# A helical minibinder against a DUF3786 protein, side chain by side chain

The starting design was a 70-residue minibinder with three helices and an acidic tail. It laid its first and third helices against the target, a DUF3786 domain-containing protein from Eubacteriales. All structures and binding effects here were computed, not measured.

Target sequence: MEIKNNKEEVPFQHYLGQFQQMDPEDAVRRLEIPFDGSAFTLGLLDQTYTIAWPEYAISCGDPNAFALGRLQAQTFLLRYLLVGKHLPAAGTWKTFRQLPWGEVYLQPFNGRCIRRSAVTFGRDLNRFAAASRELGGVELHQGDRGFEFAVVQDYRIRVIVWEAAEEFAPNAQILFSDNFAAGFLADESVTAAELLIGAISAAMAR

Starting binder: MKTVEEVLLEFIRAVANAPKEEVAAILSRLFSDFLREHGGEYSEADLEFLRIHAVMIDMLFGPPSDDDDN

Predicted structure:
Amino acid sequence: MEIKNNKEEVPFQHYLGQFQQMDPEDAVRRLEIPFDGSAFTLGLLDQTYTIAWPEYAISCGDPNAFALGRLQAQTFLLRYLLVGKHLPAAGTWKTFRQLPWGEVYLQPFNGRCIRRSAVTFGRDLNRFAAASRELGGVELHQGDRGFEFAVVQDYRIRVIVWEAAEEFAPNAQILFSDNFAAGFLADESVTAAELLIGAISAAMAR
Amino acid sequence: MKTVEEVLLEFIRAVANAPKEEVAAILSRLFSDFLREHGGEYSEADLEFLRIHAVMIDMLFGPPSDDDDN
């Protein structure tokens, strides 16, 4: 209705309000993460973040910390601290379509994640690979270049890229560890992939 | 009476094949019509859930914001 000039602010302020009223010991028990009386410690995209409660002040020792600069990332962290789950992976991998509600969110996932990865990474696979290693990615023997990344706790994403050929556009595949199905809503899984793609892209641009 | 999840799914399906530029307007109309016709049947918490998730649907299905990649 009203917040037109910065629509990302609406969900951020909503979840921030809930975060400031939460019991921090709930997150400690549920996620099994440290809380030292004033701040949580949580890894995201292979970087360690300190998150003060209740003021939601986020810091990271890595000068290239991607999440600090984007409201979408900050809202993802808020939702995870509020209602996230620390779930183990069972060793299988899912396409986004295979996740709950994946089919109804498929169009934005394909546009925001698959196509963007194919176009951005498929044009320079060597820089994609270097950036992926910088983020702690583990190389896979799949596609022309493929990497597996830690996202948060035991949630992992694979990004697999095929370079363009004369008759073929570049292509990408993104796979989610199976714990995403129970651990995140489909919109959160899109955001997790977008955050990863954005972090890889930022590393490529440095 | 539909659950808030069922209502949300209807919003998603209404915008799934829409041009990105029209998504915000479609969602605004759907939510406004829902409030007028059914708002008294739902709790404040349910209505807030729908409002927040409608914004998040617009973020995902609508045009990219200035904060995305550029």

Helix 1 covered the target's W101, V104 and Y105. Helix 3 ran from the target's H14 and Y15, past P11 and K7, to a patch around Y105, P108 and R112. The tail trailed near target E8 and R112. Each mutant was built on the running best, initially this design, and compared with it.

## Along helix 3

The first mutant combined M59I and L60M. Binder M59 had rested on target K7, E8 and P11, and L60 on target Y105, P108, R112 and D187. The pair was predicted to boost binding and became the running best. I59 kept the same partners, while M60 added target V190 and a backbone hydrogen bond to R112. Flexible methionine may fit this patch well, though either substitution could be responsible.

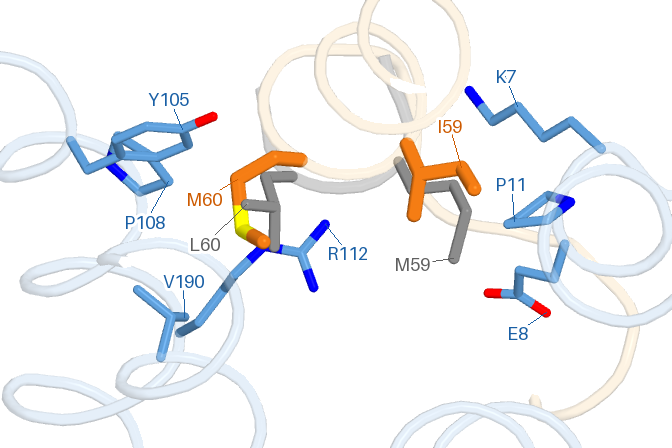
L60M and M59I near target K7, P11, R112 and V190, with old side chains gray, new ones orange and target residues blue. The close-ups each come from a single predicted structure, whose polar contacts are dashed; the discussion ignores those that don't recur across predictions.

Next came I59L, M60F and P63T, changing those same positions and a proline whose backbone bonded to target K7. The prediction was diminished binding. L59 lost target P11, F60 lost the backbone bond to R112, and T63 kept its bond. A rigid ring at 60 or different branching at 59 may have unsettled the helix end.

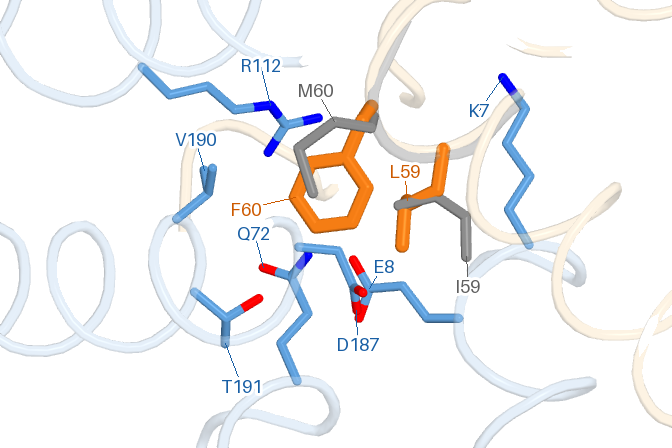
M60F and I59L beside target K7, E8, R112 and V190.

E48K and G62Q replaced a glutamate hydrogen-bonded to target H14 and a glycine that grazed target K7. This mutant was also predicted to diminish binding. K48 still touched H14 but made no hydrogen bond. Q62 gained a backbone bond to target R112, while its neighbor P63 lost the one to K7. Either the charge reversal or the loss of glycine's flexibility could account for the result.

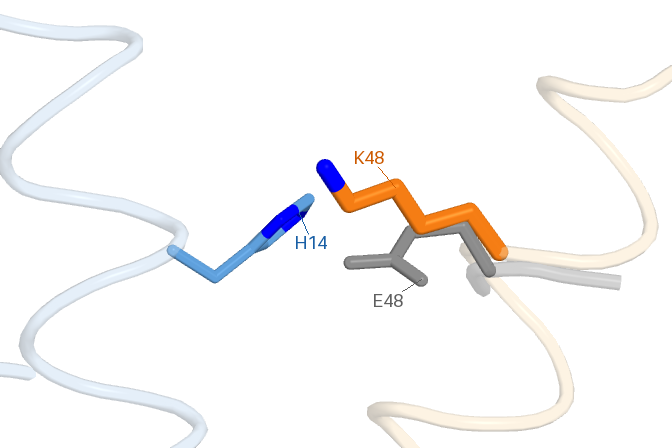
E48K beside target H14.

I12V, F49Y and M56Q arrived together. I12 had touched target W101, V104 and Y105, F49 had no steady partner, and M56 lay against target P11 and R79. Predicted to boost binding, all three were carried forward in the running best. V12 kept the same partners, Y49 brushed target L185, and Q56 retained P11 while hydrogen-bonding to target Q72 and D187. An amide plausibly suits those polar neighbors better than methionine, but it was not tested alone.

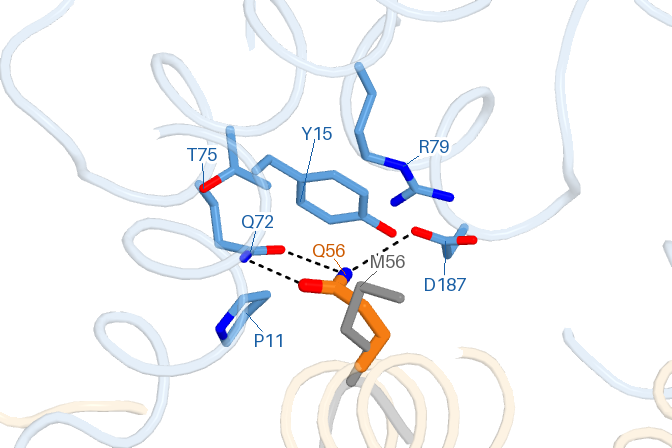
M56Q among target P11, Q72, R79 and D187.

Another mutant carried I52T, I57M and D66Q. I52 had nestled among target P11, H14 and Y15, whereas I57 only skimmed target Y105 and D66 had no lasting contact. Predicted binding diminished sharply. T52 hydrogen-bonded to H14 but left Y15, and the other two positions stayed peripheral. A polar hydroxyl was probably a poor exchange for hydrophobic surface at 52.

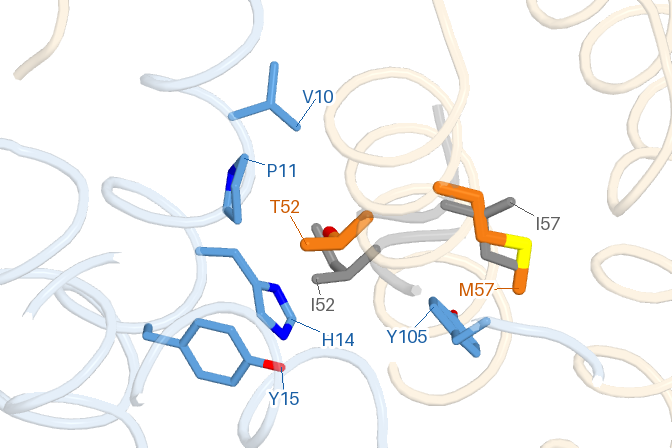
I52T and I57M with target P11, H14, Y15 and Y105.

## Around target Y105 and the binder's tail

V12A, K20P and H53R altered the valine on target W101, V104 and Y105, plus two fringe residues, K20 near target Q107 and H53 near target Y15, R79 and L185. Predicted binding was essentially unchanged, so the running best stayed. A12 reached only Y105. R53 formed a salt bridge with target D187, while binder Q56 traded its bonds to Q72 and D187 for one to Y15. Gains and losses may have cancelled.

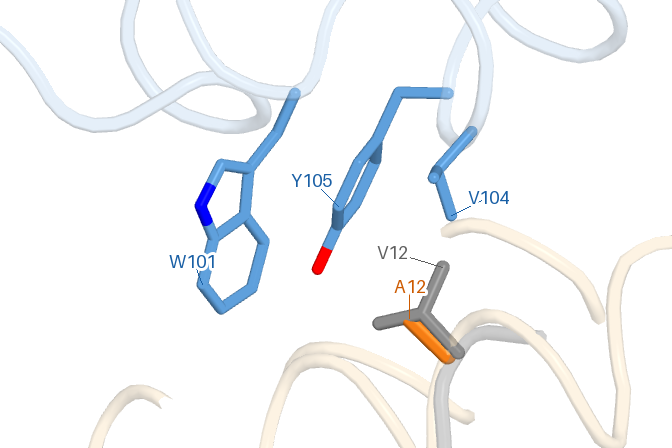
V12A facing target W101, V104 and Y105.

D58T, M60D and F61L changed the end of helix 3. D58 had formed a salt bridge with target K7, M60 had touched target Y105, D187 and V190, and F61 had leaned on target Y105 and P108. The trio was predicted to diminish binding greatly. No reliable pose emerged, so new contacts could not be read. Placing a carboxylate near D187 and hydrophobic V190 is one plausible cause, alongside removing the charge that faced K7.

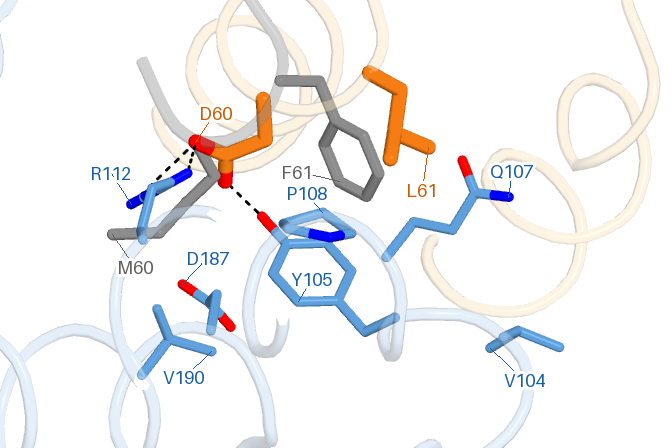
M60D and F61L with target Y105, P108, D187 and V190.

D58N, M60L and D68N neutralized the aspartates paired with target K7 and R70 and restored leucine beside target Y105. Modelled binding diminished. Both salt bridges vanished, with N58 touching target I3 instead, although L60 kept all of methionine's partners and added P108 and R112. That points tentatively to the lost charges.

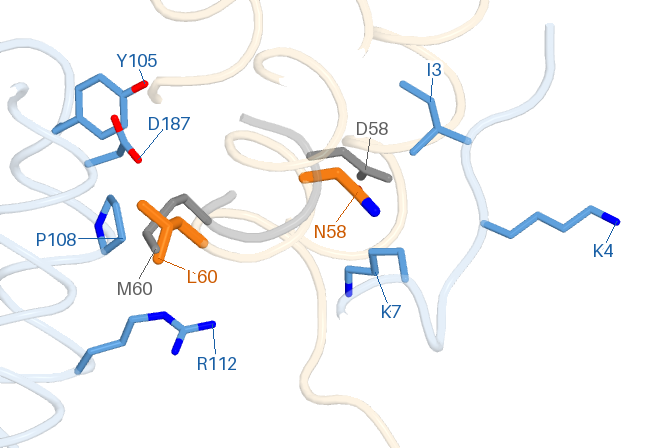
M60L and D58N near target I3, K7, Y105 and R112.

With F31Y, G40S and D68E, two helix 2 residues lacking steady target contacts changed along with the tail's partner for target R70. The computed outcome was about even, and the mutant was not kept. Y31 and S40 stayed out of the interface, and E68 only grazed R70. That salt bridge may be dispensable, or a new bond from binder S65 to target E8 compensated.

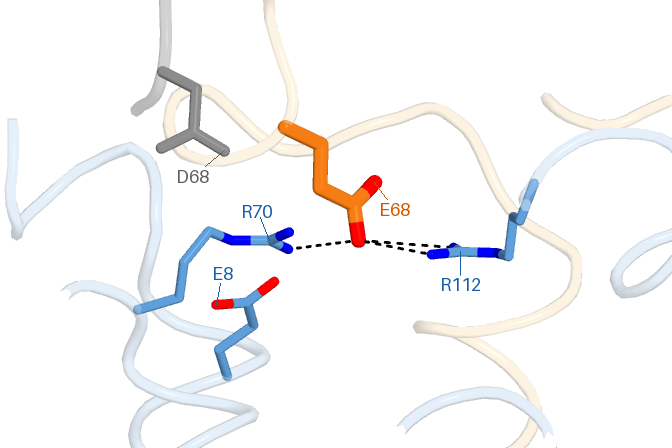
D68E near target E8, R70 and R112, with the old binder laid onto the new pose.

## The surface around target P11

K20R, I52F and D66G exchanged the isoleucine on target P11, H14 and Y15, the lysine skimming target Q107, and a free tail residue. Binding was predicted to diminish severely. F52 touched target V10 and H14 but neither P11 nor Y15, and binder Q56 lost its bond to target Q72. Since R20 and G66 made no steady contacts, an oversized ring at 52 seems the likeliest cause.

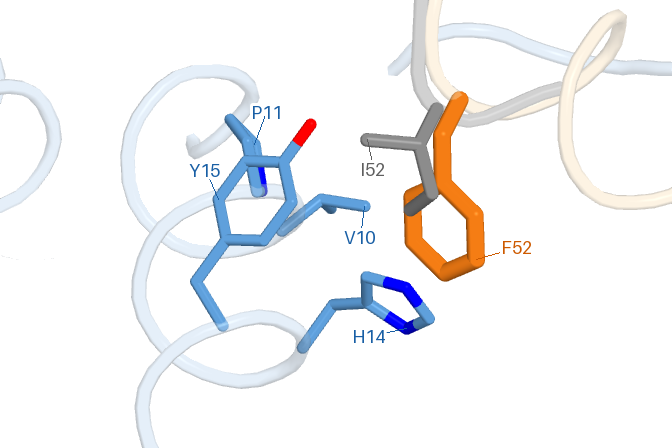
I52F against target V10, P11, H14 and Y15.

I52V and I59V each trimmed one carbon from an isoleucine touching target P11. This left predicted binding about level and the running best in place. V52 lost target Y15 and V59 lost P11. Losing Y15 therefore hardly explains the threonine and phenylalanine results by itself; a compact, hydrophobic side chain at 52 appears to matter more.

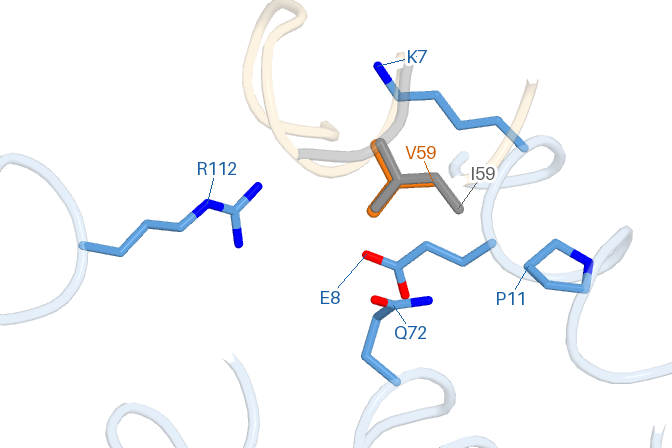
I59V among target K7, E8, P11, Q72 and R112.

## The patch from target W101 to P108

L8M and F61L replaced the leucine on target W101 and the ring on target Y105 and P108. Together they were predicted to diminish binding. Both new residues kept the old partners, so the contacts do not explain the decline. Leucine may simply cover tyrosine and proline less well than a flat ring does.

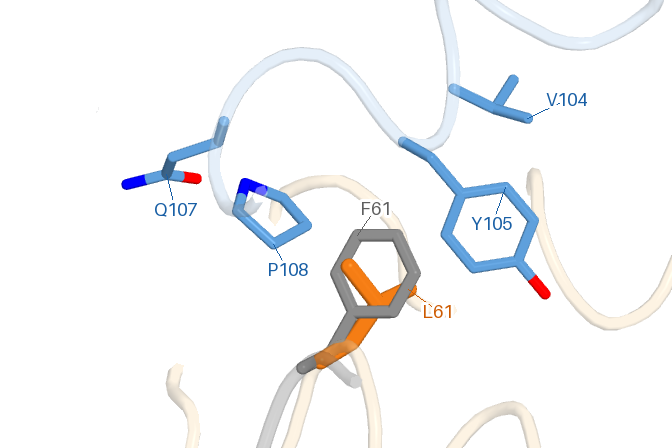
F61L beside target V104, Y105, Q107 and P108.

In helix 1, L9P and R13M changed a leucine resting on target W101 and V104 and an arginine at the edge of V104. Predicted binding diminished steeply. M13 settled against V104, but P9 kept only W101, and binder L8 lost that tryptophan. Proline lacks a backbone NH for helical hydrogen bonding and probably distorted the helix.

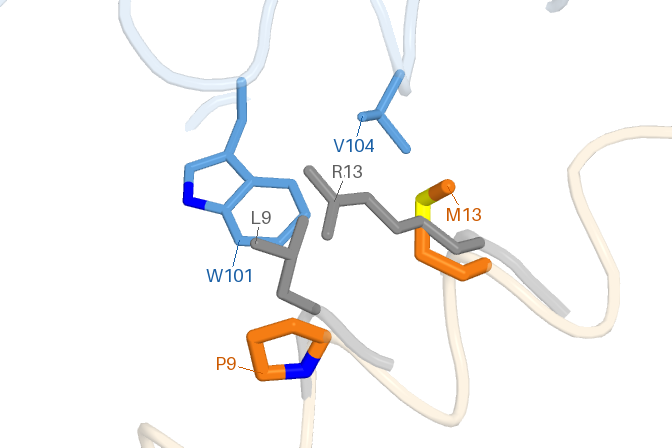
L9P and R13M facing target W101 and V104.

R13F, E48I and D66S involved the same arginine near target V104, the glutamate lying on target H14, and an unengaged tail residue. This combination was expected to diminish binding. F13 made fuller contact with V104, I48 scarcely reached H14, and S66 remained free. As with E48K, the result hints that the histidine prefers an acidic neighbor, though neither substitution was isolated.

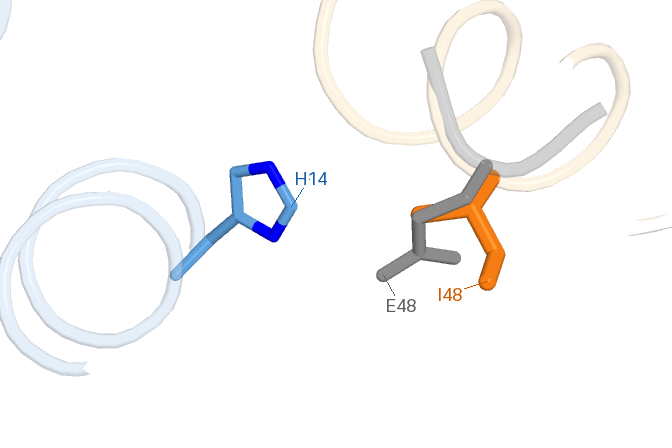
E48I next to target H14.

L9P returned with R51F and F61L. L9 had covered target W101 and V104, R51 had brushed target V10, and F61 had met target Y105 and P108. The mutant was predicted to diminish binding. F51 and L61 kept the old contacts, but helix 1 loosened: P9 lost V104, L8 lost W101 and V12 lost Y105. Proline again looks a likely contributor.

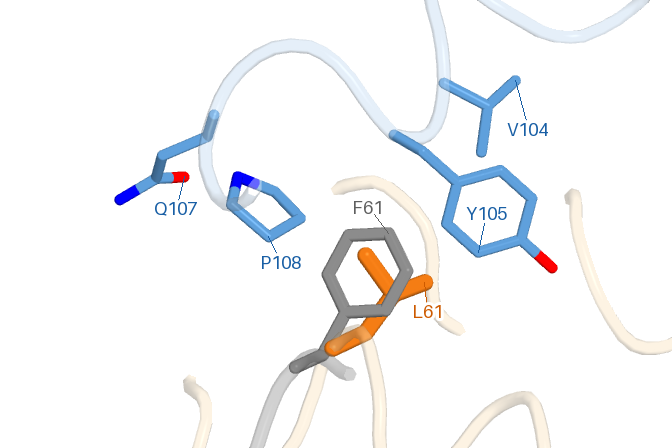
F61L with target Y105 and P108.

L8I, L9P and V12I changed three residues on target W101, with L9 and V12 also reaching V104, and V12 reaching Y105. Computed binding diminished here too. I8 and I12 preserved their positions' contacts, while P9 missed V104 and binder M60 lost its backbone bond to target R112. The isoleucines apparently could not make up for proline, though the contacts leave unclear why the drop was smaller than with R13M.

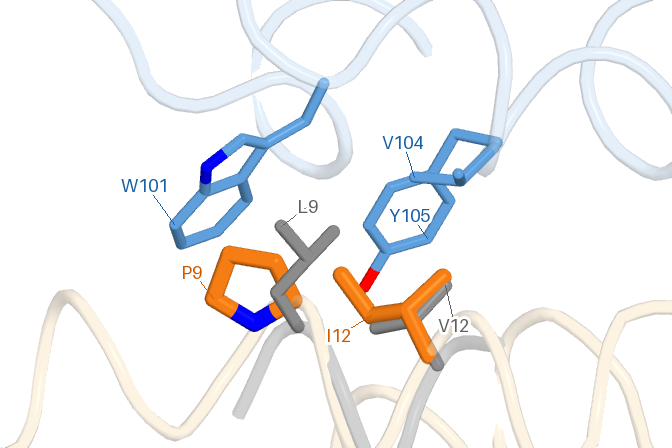
V12I and L9P against target W101, V104 and Y105.

E5D, V12I and F61I replaced a glutamate grazing target W101, the valine on target W101, V104 and Y105, and the ring on target Y105 and P108. These substitutions were predicted to diminish binding. D5 rested on W101 and I12 kept valine's partners, but I61 lost P108. This fits a preference for an aromatic residue at 61, although that position never changed alone.

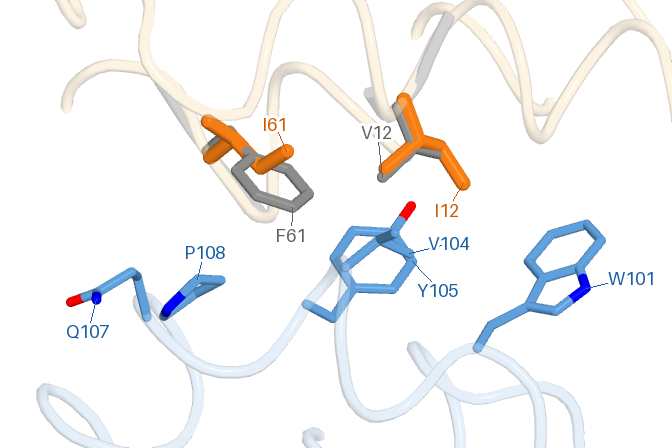
V12I and F61I near target W101, V104, Y105 and P108.

## The interface as a whole

The best design overall was the fourth mutant, carrying I12V, F49Y, M56Q, M59I and L60M. Together these were predicted to boost binding greatly over the start, with a confidently modelled interface.

Final binder: MKTVEEVLLEFVRAVANAPKEEVAAILSRLFSDFLREHGGEYSEADLEYLRIHAVQIDIMFGPPSDDDDN

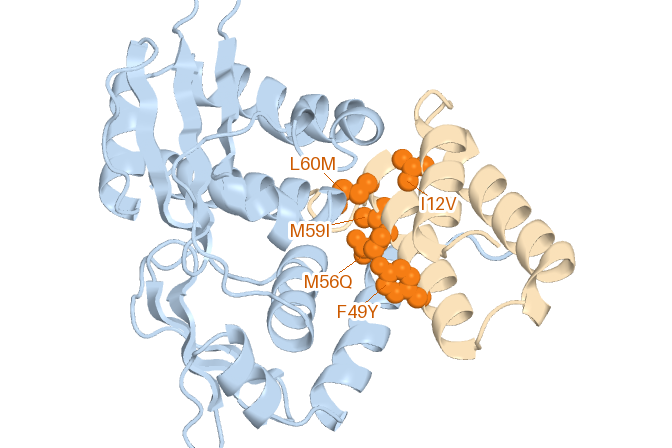
The final complex, with the target pale blue, the binder pale orange and side chains that differ from the start as orange spheres.

The predictions favor an unbroken helix 1 with aliphatic residues at binder positions 8, 9 and 12, covering target W101, V104 and Y105. On helix 3, they favor isoleucine or valine at 52 and 59 near target P11, methionine at 60 reaching target V190, and phenylalanine at 61 on target Y105 and P108. The preferred polar partners are glutamine at 56 for target Q72 and D187, aspartate at 58 for target K7, and glutamate at 48 beside target H14.

Because substitutions came in groups, each preference remains an inference. Within that limit, the predictions argue against proline at 9, a polar or bulky residue at 52, aspartate or phenylalanine at 60, an aliphatic replacement at 61, and removing the negative charge at 48 or 58.